The site on this M15 family peptidase from Pseudomonadota poses a mixed chemical problem: greasy side chains, charged groups and loop backbone lie close together, and a binder must accommodate them all. Our binder is a nanobody, numbered sequentially along its chain. Every structure and binding verdict here comes from prediction, not measurement.

Target: MTWRQIVDRSEGHIARLAPGFKERVAKWYQELTAKRIPVLIYCSVRTPKEQDELYAQGRSKKGMKVTNAKGTPVAQSFHCYGRAVDAVPCANTAVGGYTPSWDDEKTYQLMRNCAEKYDLRWLSFETPHFEDATFKDWRALAGVATSAPQAEKPTTAARKVGIRKP

Starting nanobody: EVQLVESGGGLVQPGGSLRLSCAASGRKLSNYNMGWFRQAPGKGRELVASIMRGGTDTYYPDSVEGRFTISRDNAKRMVYLQMNSLRAEDTAVYYCAAAFLNVDGEFEYYWGQGTQVTVSS

Predicted starting complex, target first:
């Protein structure tokens, strides 16, 4: 991916976020860009149905268990409220362009340090995950929302079934 | 990219026990959901145990629940499967697997080469 493609994709995800959180993530992302840190935001909003599909893996569907968060009847993931993103730093390749650098702890720590002033929280056990720190947990989100509005755009990842690698 | 190598398979009598080990190299093991799958001749691979990257959350299908236990040691880059009360139907090649949700929302699975477990009198 080019850096332009990384930015375009990331801005598409930012645009889907809940008001207030969207603006703070945008400022965080602008700061990372100003620091010359290529970051791909590759996930943001998930519908309750999409969250239930992830929940079903390793339970009623084949595969491994990947989440404990349900989507229905009350969404248990910040992604379902438009108040989380998954992000990965990218590294330049020998042939030009950028690829995800999943194990770049140093850059993840820079991203986290920048995130604190924008009220973003990360999880020690889910390295790519950043969420709205102004809410303690999903119960706080459920308590102020009747349900998350989902302006579903034709994007990404949560629509695909897992693919095995040989 | 992670590379996985299983060990500890072998021949065991019904009712016996085995402990499988999976050594990981490459990427940090802590970033992966880990599992054990098995494949008997003429059948597809089936999950027999999984453990989430975030801690101790485990899952077992009914066929092995109470008999098999998965564990992980992220610092040593190891995943284990303790198999007790083995039955002839547990005879299979056992594979260690790591699962990762990529930037396209597709699960990428990384597989070991497998270790044979044979339960026979």
């Amino acid at each position: 991916m080019t850096w332009r493609q990384i930015v375009d994709r990331s801005e598409g995800h930012i645009a889907r976020l809940a008001p207030g959180f969207k603006e703070r993530v945008a400022k965080w992302y602008q700061e990372l860009t100003a620091k010359r840190i290529p970051v791909l935001i590759y996930c943001s909003v998930r519908t309750p149905k999409e969250q239930d599909e992830l929940y079903a893996q390793g339970r009623s569907k084949k595969g491994m268990k990947v989440t404990n968060a349900k989507g229905t009847p009350v969404a248990q993931s910040f992604h379902c409220y438009g108040r989380a993103v998954d992000a990965v730093p990218c590294a330049n390749t020998a042939v030009g362009g950028y690829t995800p650098s999943w194990d770049d702890e140093k850059t993840y720590q820079l991203m986290r340090n920048c995130a604190e002033k924008y009220d973003l929280r990360w999880l020690s056990f889910e390295t790519p995950h950043f969420e709205d720190a102004t809410f303690k947990d999903w119960r706080a989100l459920a308590g102020v929302a009747t349900s998350a509005p989902q302006a579903e755009k034709p994007t990404t990842a949560a629509r695909k079934v897992g693919i095995r690698k040989p | 990219e992670v590379q996985l190598v299983e060990s500890g398979g072998g021949l065991v009598q019904p009712g016996g026990s085995l402990r499988l080990s999976c050594a990981a190299s490459g990427r940090k093991l802590s970033n992966y959901n880990m599992g054990w799958f098995r494949q008997a001749p003429g059948k597809g691979r089936e999950l027999v145990a999984s453990i989430m990257r975030g801690g101790t959350d485990t899952y077992y299908p009914d066929s092995v629940e109470g008999r098999f236990t998965i564990s992980r040691d992220n610092a040593k880059r190891m995943v284990y499967l303790q198999m007790n009360s083995l039955r002839a139907e547990d005879t299979a090649v056992y594979y260690c697997a790591a699962a990762f949700l990529n930037v396209d929302g597709e699960f990428e699975y990384y597989w070991g080469q497998g270790t044979q477990v044979t339960v026979s009198s």

Each mutant is made from and compared with the working design, the best so far.

Problem: What is the binding outcome of R to L at position 53, in CDR2?

Solution: Predicted binding is essentially unchanged, and R stays. Arginine both rests against target E126 and forms a salt bridge with it. Leucine keeps only the packing, suggesting that the charge pair adds little.

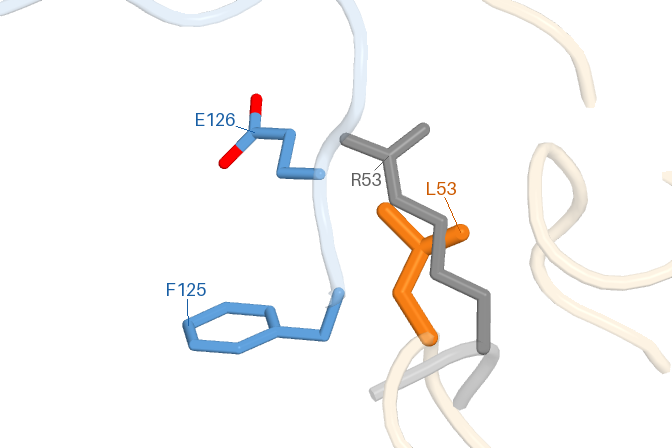
R to L at position 53 near target F125 and E126, with the old side chain gray, the new one orange and target residues blue. Only one of the repeated predictions is pictured each time, with dashes for its possible hydrogen bonds; the discussion ignores those that don't recur across predictions.

Problem: Imagine E to F at position 108 with Y to W at position 110, both in CDR3. How would affinity compare?

Solution: Predicted affinity is lower, so both edits are dropped. Neither position touches the target consistently, before or after, which leaves the decline unexplained by contacts.

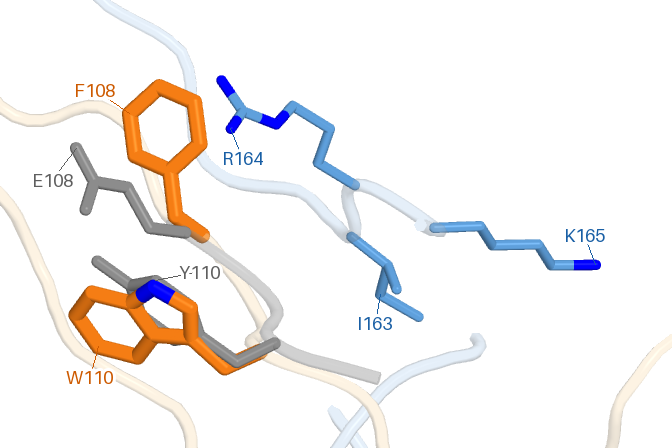
E to F at position 108 and Y to W at position 110, with target I163, R164 and K165.

Problem: Does N to S at position 33, in CDR1, give the target a stronger partner?

Solution: No, an equivalent one is predicted, and N remains. Asparagine only grazes target M64, K65 and V66. Serine hydrogen-bonds to the backbone of K65, apparently too small a gain to matter.

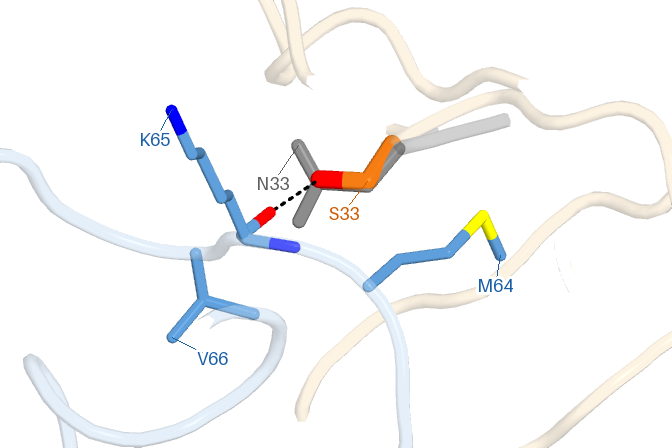
N to S at position 33 beside target M64, K65 and V66.

Problem: If we introduce Y to N at position 109, in CDR3, should the binder improve?

Solution: No, expect no meaningful change; Y is retained. Tyrosine lies against target M64 and hydrogen-bonds to its backbone. Asparagine loses both interactions, so they seem dispensable.

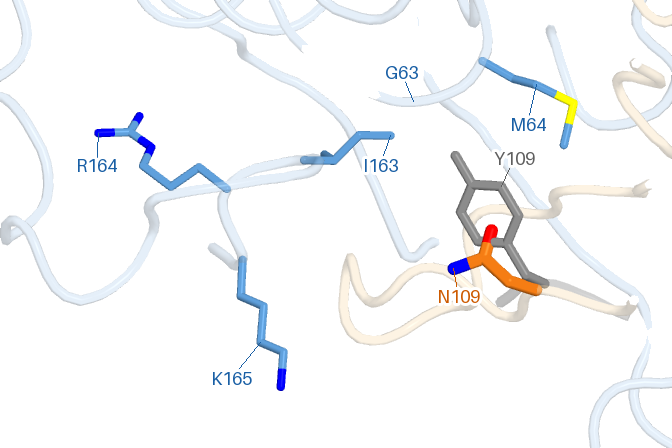
Y to N at position 109, with target G63, M64, I163, R164 and K165.

Problem: Should N to Y at position 33 go into affinity maturation?

Solution: Yes, it boosts predicted binding and joins the working design. Where asparagine hardly reaches the target, tyrosine presses against target V66 and hydrogen-bonds to its backbone. The pose shifts, and the binder's framework L47 loses contact with target M64. Since serine's hydrogen bond brought no benefit, the ring's added packing or the new pose may be what counts.

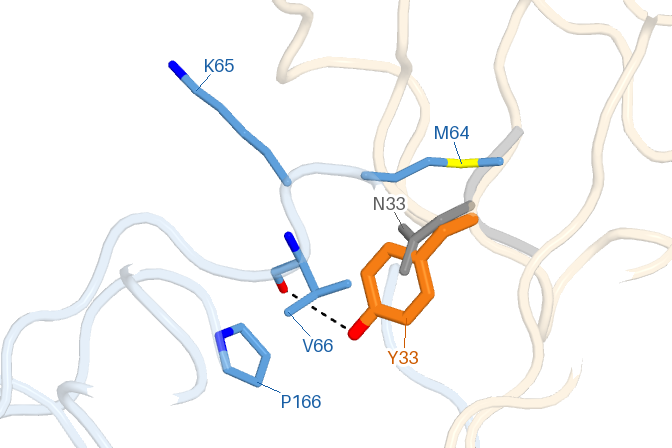
N to Y at position 33, with target M64, K65, V66 and P166.

Problem: Are V to F at position 103 and F to G at position 107, both in CDR3, a help, a hindrance or neither?

Solution: A major hindrance, by prediction, and both are rejected. Binder V103 nestles against target L40, Y42 and W102 while its backbone hydrogen-bonds to target R9. Binder F107 covers target L54, Q57 and V66. The mutant cannot be placed reliably, so its contacts are unknown. Phenylalanine could crowd the first patch and glycine leave the second bare, but we cannot separate the effects.

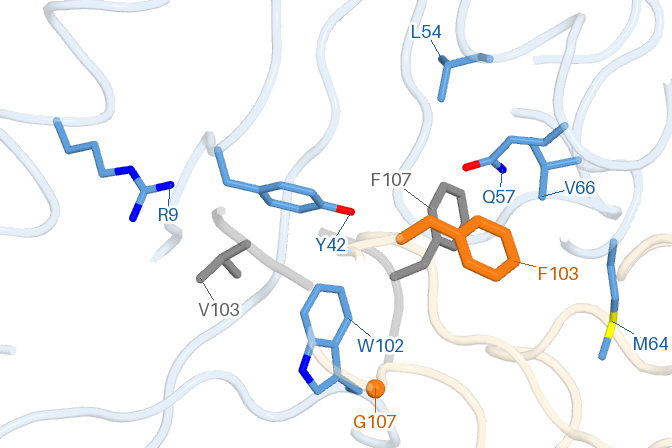
V to F at position 103 and F to G at position 107, laid onto the earlier pose, with target R9, Y42, L54, Q57, M64, V66 and W102.

Problem: How does binding respond to S to D at position 30, in CDR1, with L to E at position 101, in CDR3?

Solution: Predicted binding improves, and both edits are carried forward. Serine has no lasting contact, while aspartate sits near target E105, a like charge that would ordinarily repel it. At position 101, both leucine and glutamate merely brush target W102. These contacts do not account for the gain, and neither edit can claim it alone.

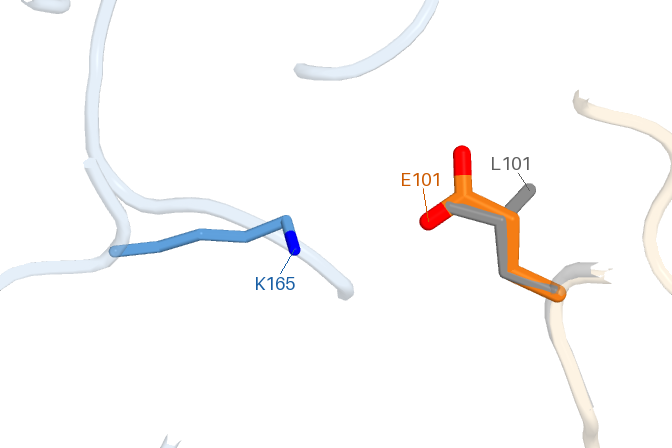
L to E at position 101, with target K165.

Problem: Picture the working design with N to H at position 31, in CDR1. Where does its affinity stand?

Solution: Predicted affinity is comparable, so N stays. Both residues hydrogen-bond to the backbone of target W102. Histidine also leans on W102 and target T127, without evident reward.

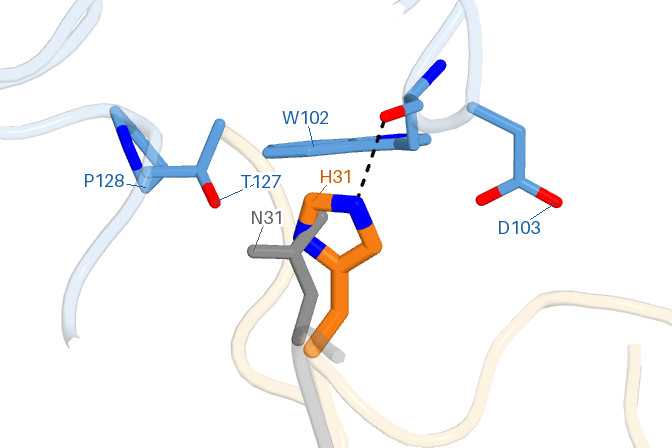
N to H at position 31, with target W102, D103, T127 and P128.

Problem: Would K to N at position 28, in CDR1, make a stronger partner?

Solution: No, the modelled partner is about as strong, and we keep K. Either residue touches target D103 and hydrogen-bonds to it through the binder's backbone. Lysine also lies against target E105 in a salt bridge; asparagine offers a hydrogen bond instead, which seems an adequate substitute.

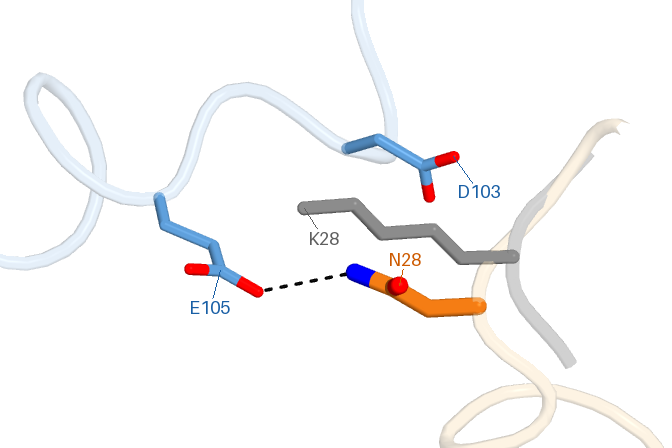
K to N at position 28 beside target D103 and E105.

Problem: Should we expect improvement from R to Y at position 53?

Solution: No, expect a decline, which leaves R in place. Tyrosine gives up the salt bridge to target E126 and settles against both E126 and target F125. Leucine lost that bridge harmlessly, so the rigid, bulky ring is a likelier cause than the missing charge.

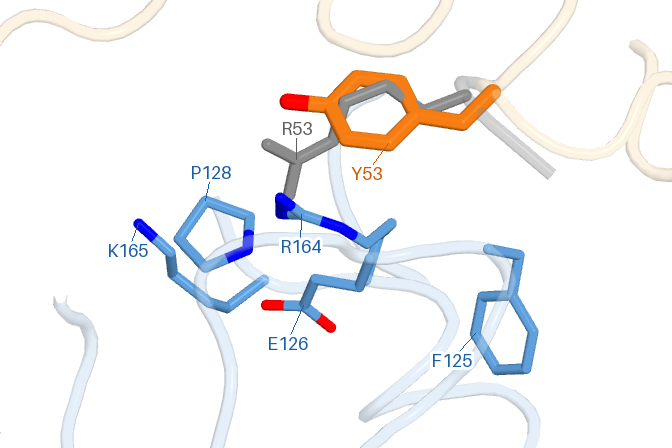
R to Y at position 53, with target F125, E126, P128, R164 and K165.

Problem: Do N to S at position 31 and F to D at position 107 belong in affinity maturation?

Solution: No, together they severely undermine predicted binding and are discarded. The original residues supply a hydrogen bond to target W102's backbone and a ring over target L54, Q57 and V66. No trustworthy pose emerges for the mutant. A carboxylate would suit that largely greasy patch poorly, though serine may share the blame.

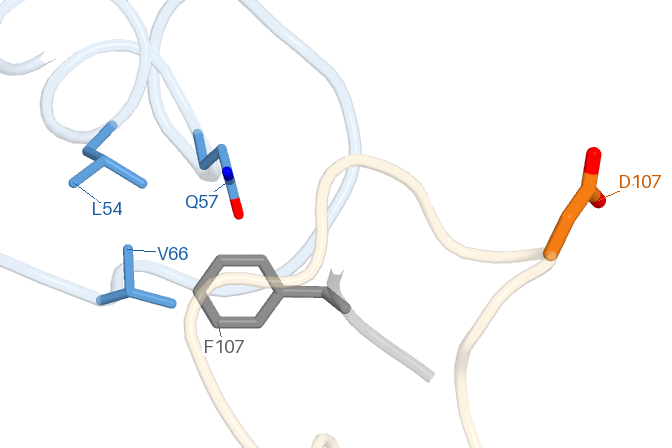
F to D at position 107, laid onto the earlier pose, with target L54, Q57 and V66.

Problem: What is your verdict on D to E at position 104, in CDR3?

Solution: It neither helps nor hinders predicted binding, so D remains. Both acids form a salt bridge with target R9, whose flexible side chain can plausibly accommodate either length.

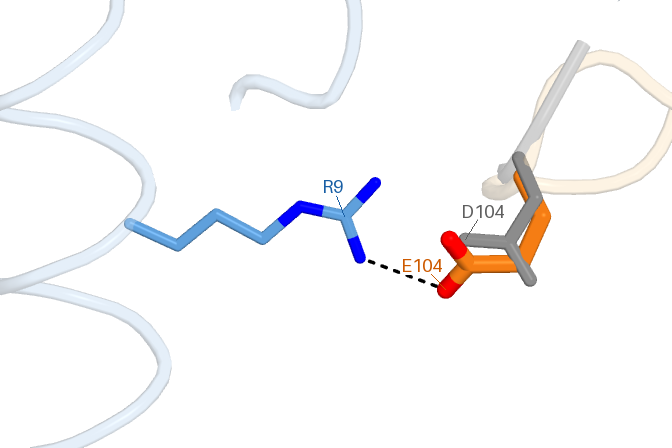
D to E at position 104 beside target R9.

Problem: How would you characterise the effect of S to Y at position 50 with T to Q at position 58, both in CDR2?

Solution: Predicted binding is badly impaired, and neither edit is kept. Serine sits against target M64, whereas tyrosine meets target K65 instead. Position 58 makes no persistent contact in either form. Binder V103 gains contact with target P100, and binder Y109 with target G63, but more contacts need not mean a better fit. Tyrosine may be too large here, although it is not tested alone.

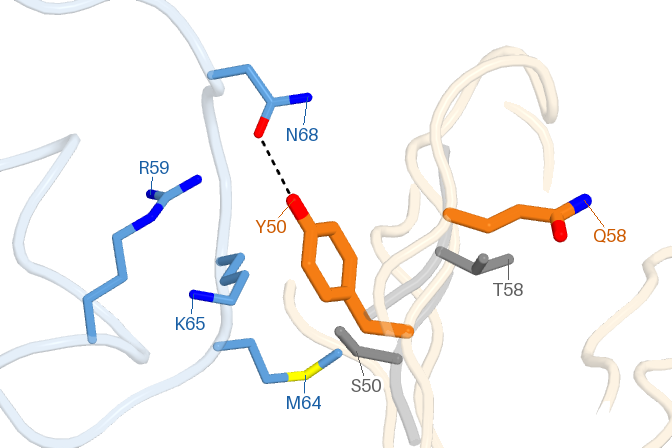
S to Y at position 50 and T to Q at position 58, with target R59, M64, K65 and N68.

Problem: Suppose we combine Y to V at position 33 with V to H at position 103. What happens to affinity?

Solution: Predicted affinity is far lower, so the working design stands. Valine at 33 touches target M64 and V66 but loses tyrosine's hydrogen bond. Histidine at 103 preserves valine's contacts and adds target P100. Elsewhere, binder R27 gains contact with target D103, and binder N31 a hydrogen bond to target T127. Losing the tyrosine, putting a polar ring on a hydrophobic patch, or both could be responsible.

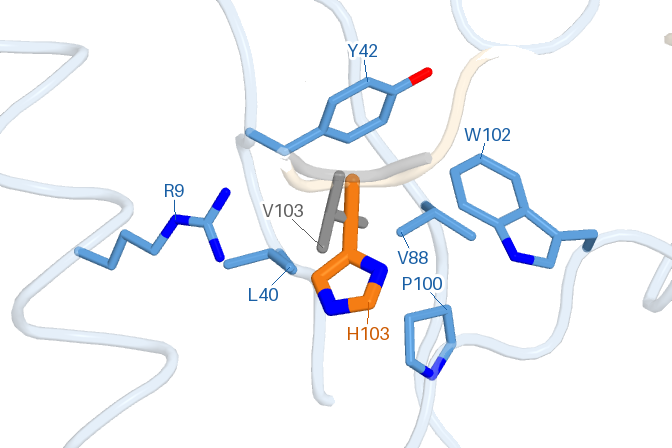
V to H at position 103, with target R9, L40, Y42, V88, P100 and W102.

Problem: Does the target gain a stronger partner from M to F at position 52, in CDR2?

Solution: Yes, a stronger one is predicted, and the edit is adopted. Methionine contacts target V66 and T67; phenylalanine keeps these and extends to target K65 and N68. Its broad, flat ring probably covers this loop more fully.

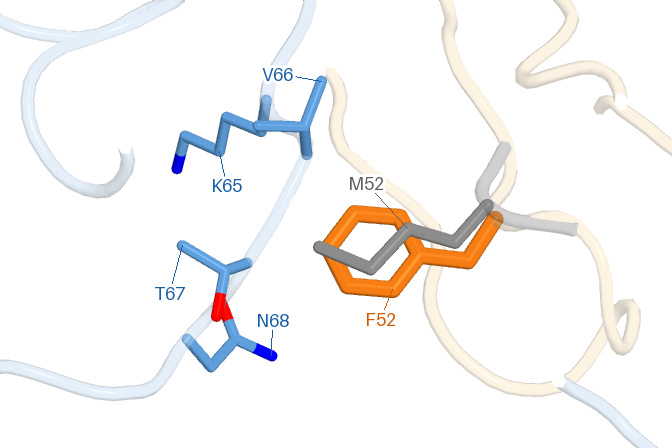
M to F at position 52 against target K65, V66, T67 and N68.

This mutant is the best overall. It carries D30, Y33, F52 and E101, has a confidently modelled interface, and is predicted to bind far better than the starting nanobody.

Final nanobody: EVQLVESGGGLVQPGGSLRLSCAASGRKLDNYYMGWFRQAPGKGRELVASIFRGGTDTYYPDSVEGRFTISRDNAKRMVYLQMNSLRAEDTAVYYCAAAFENVDGEFEYYWGQGTQVTVSS

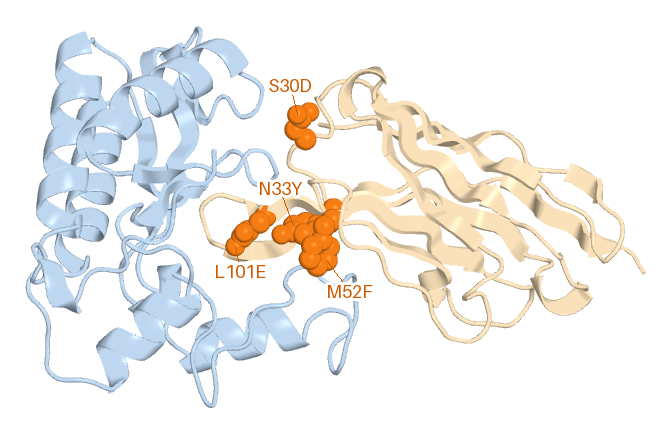
The final complex, with the target pale blue, the binder pale orange and side chains that differ from the start as orange spheres.

What does this target want? The predictions favor aromatic side chains along its loop from K65 to N68: tyrosine at binder position 33 and phenylalanine at 52, each supported by a single edit. They also favor keeping compact, hydrophobic V103 against target L40, Y42 and W102, F107 over target L54, Q57 and V66, and small S50 beside target M64, although those positions are only changed in pairs.

Binder D30 and E101 are favored together for unclear reasons, as E101 also ends up near a like charge, target D86. Either acid serves at binder position 104, and positions 28, 31 and 109 each tolerate a substitution. Position 53 accepts arginine or leucine, but tyrosine is best avoided. The predictions also discourage adding aromatic bulk at 108 and 110 together, and most strongly the paired edits that enlarge 50 or 103 or strip the ring from 107.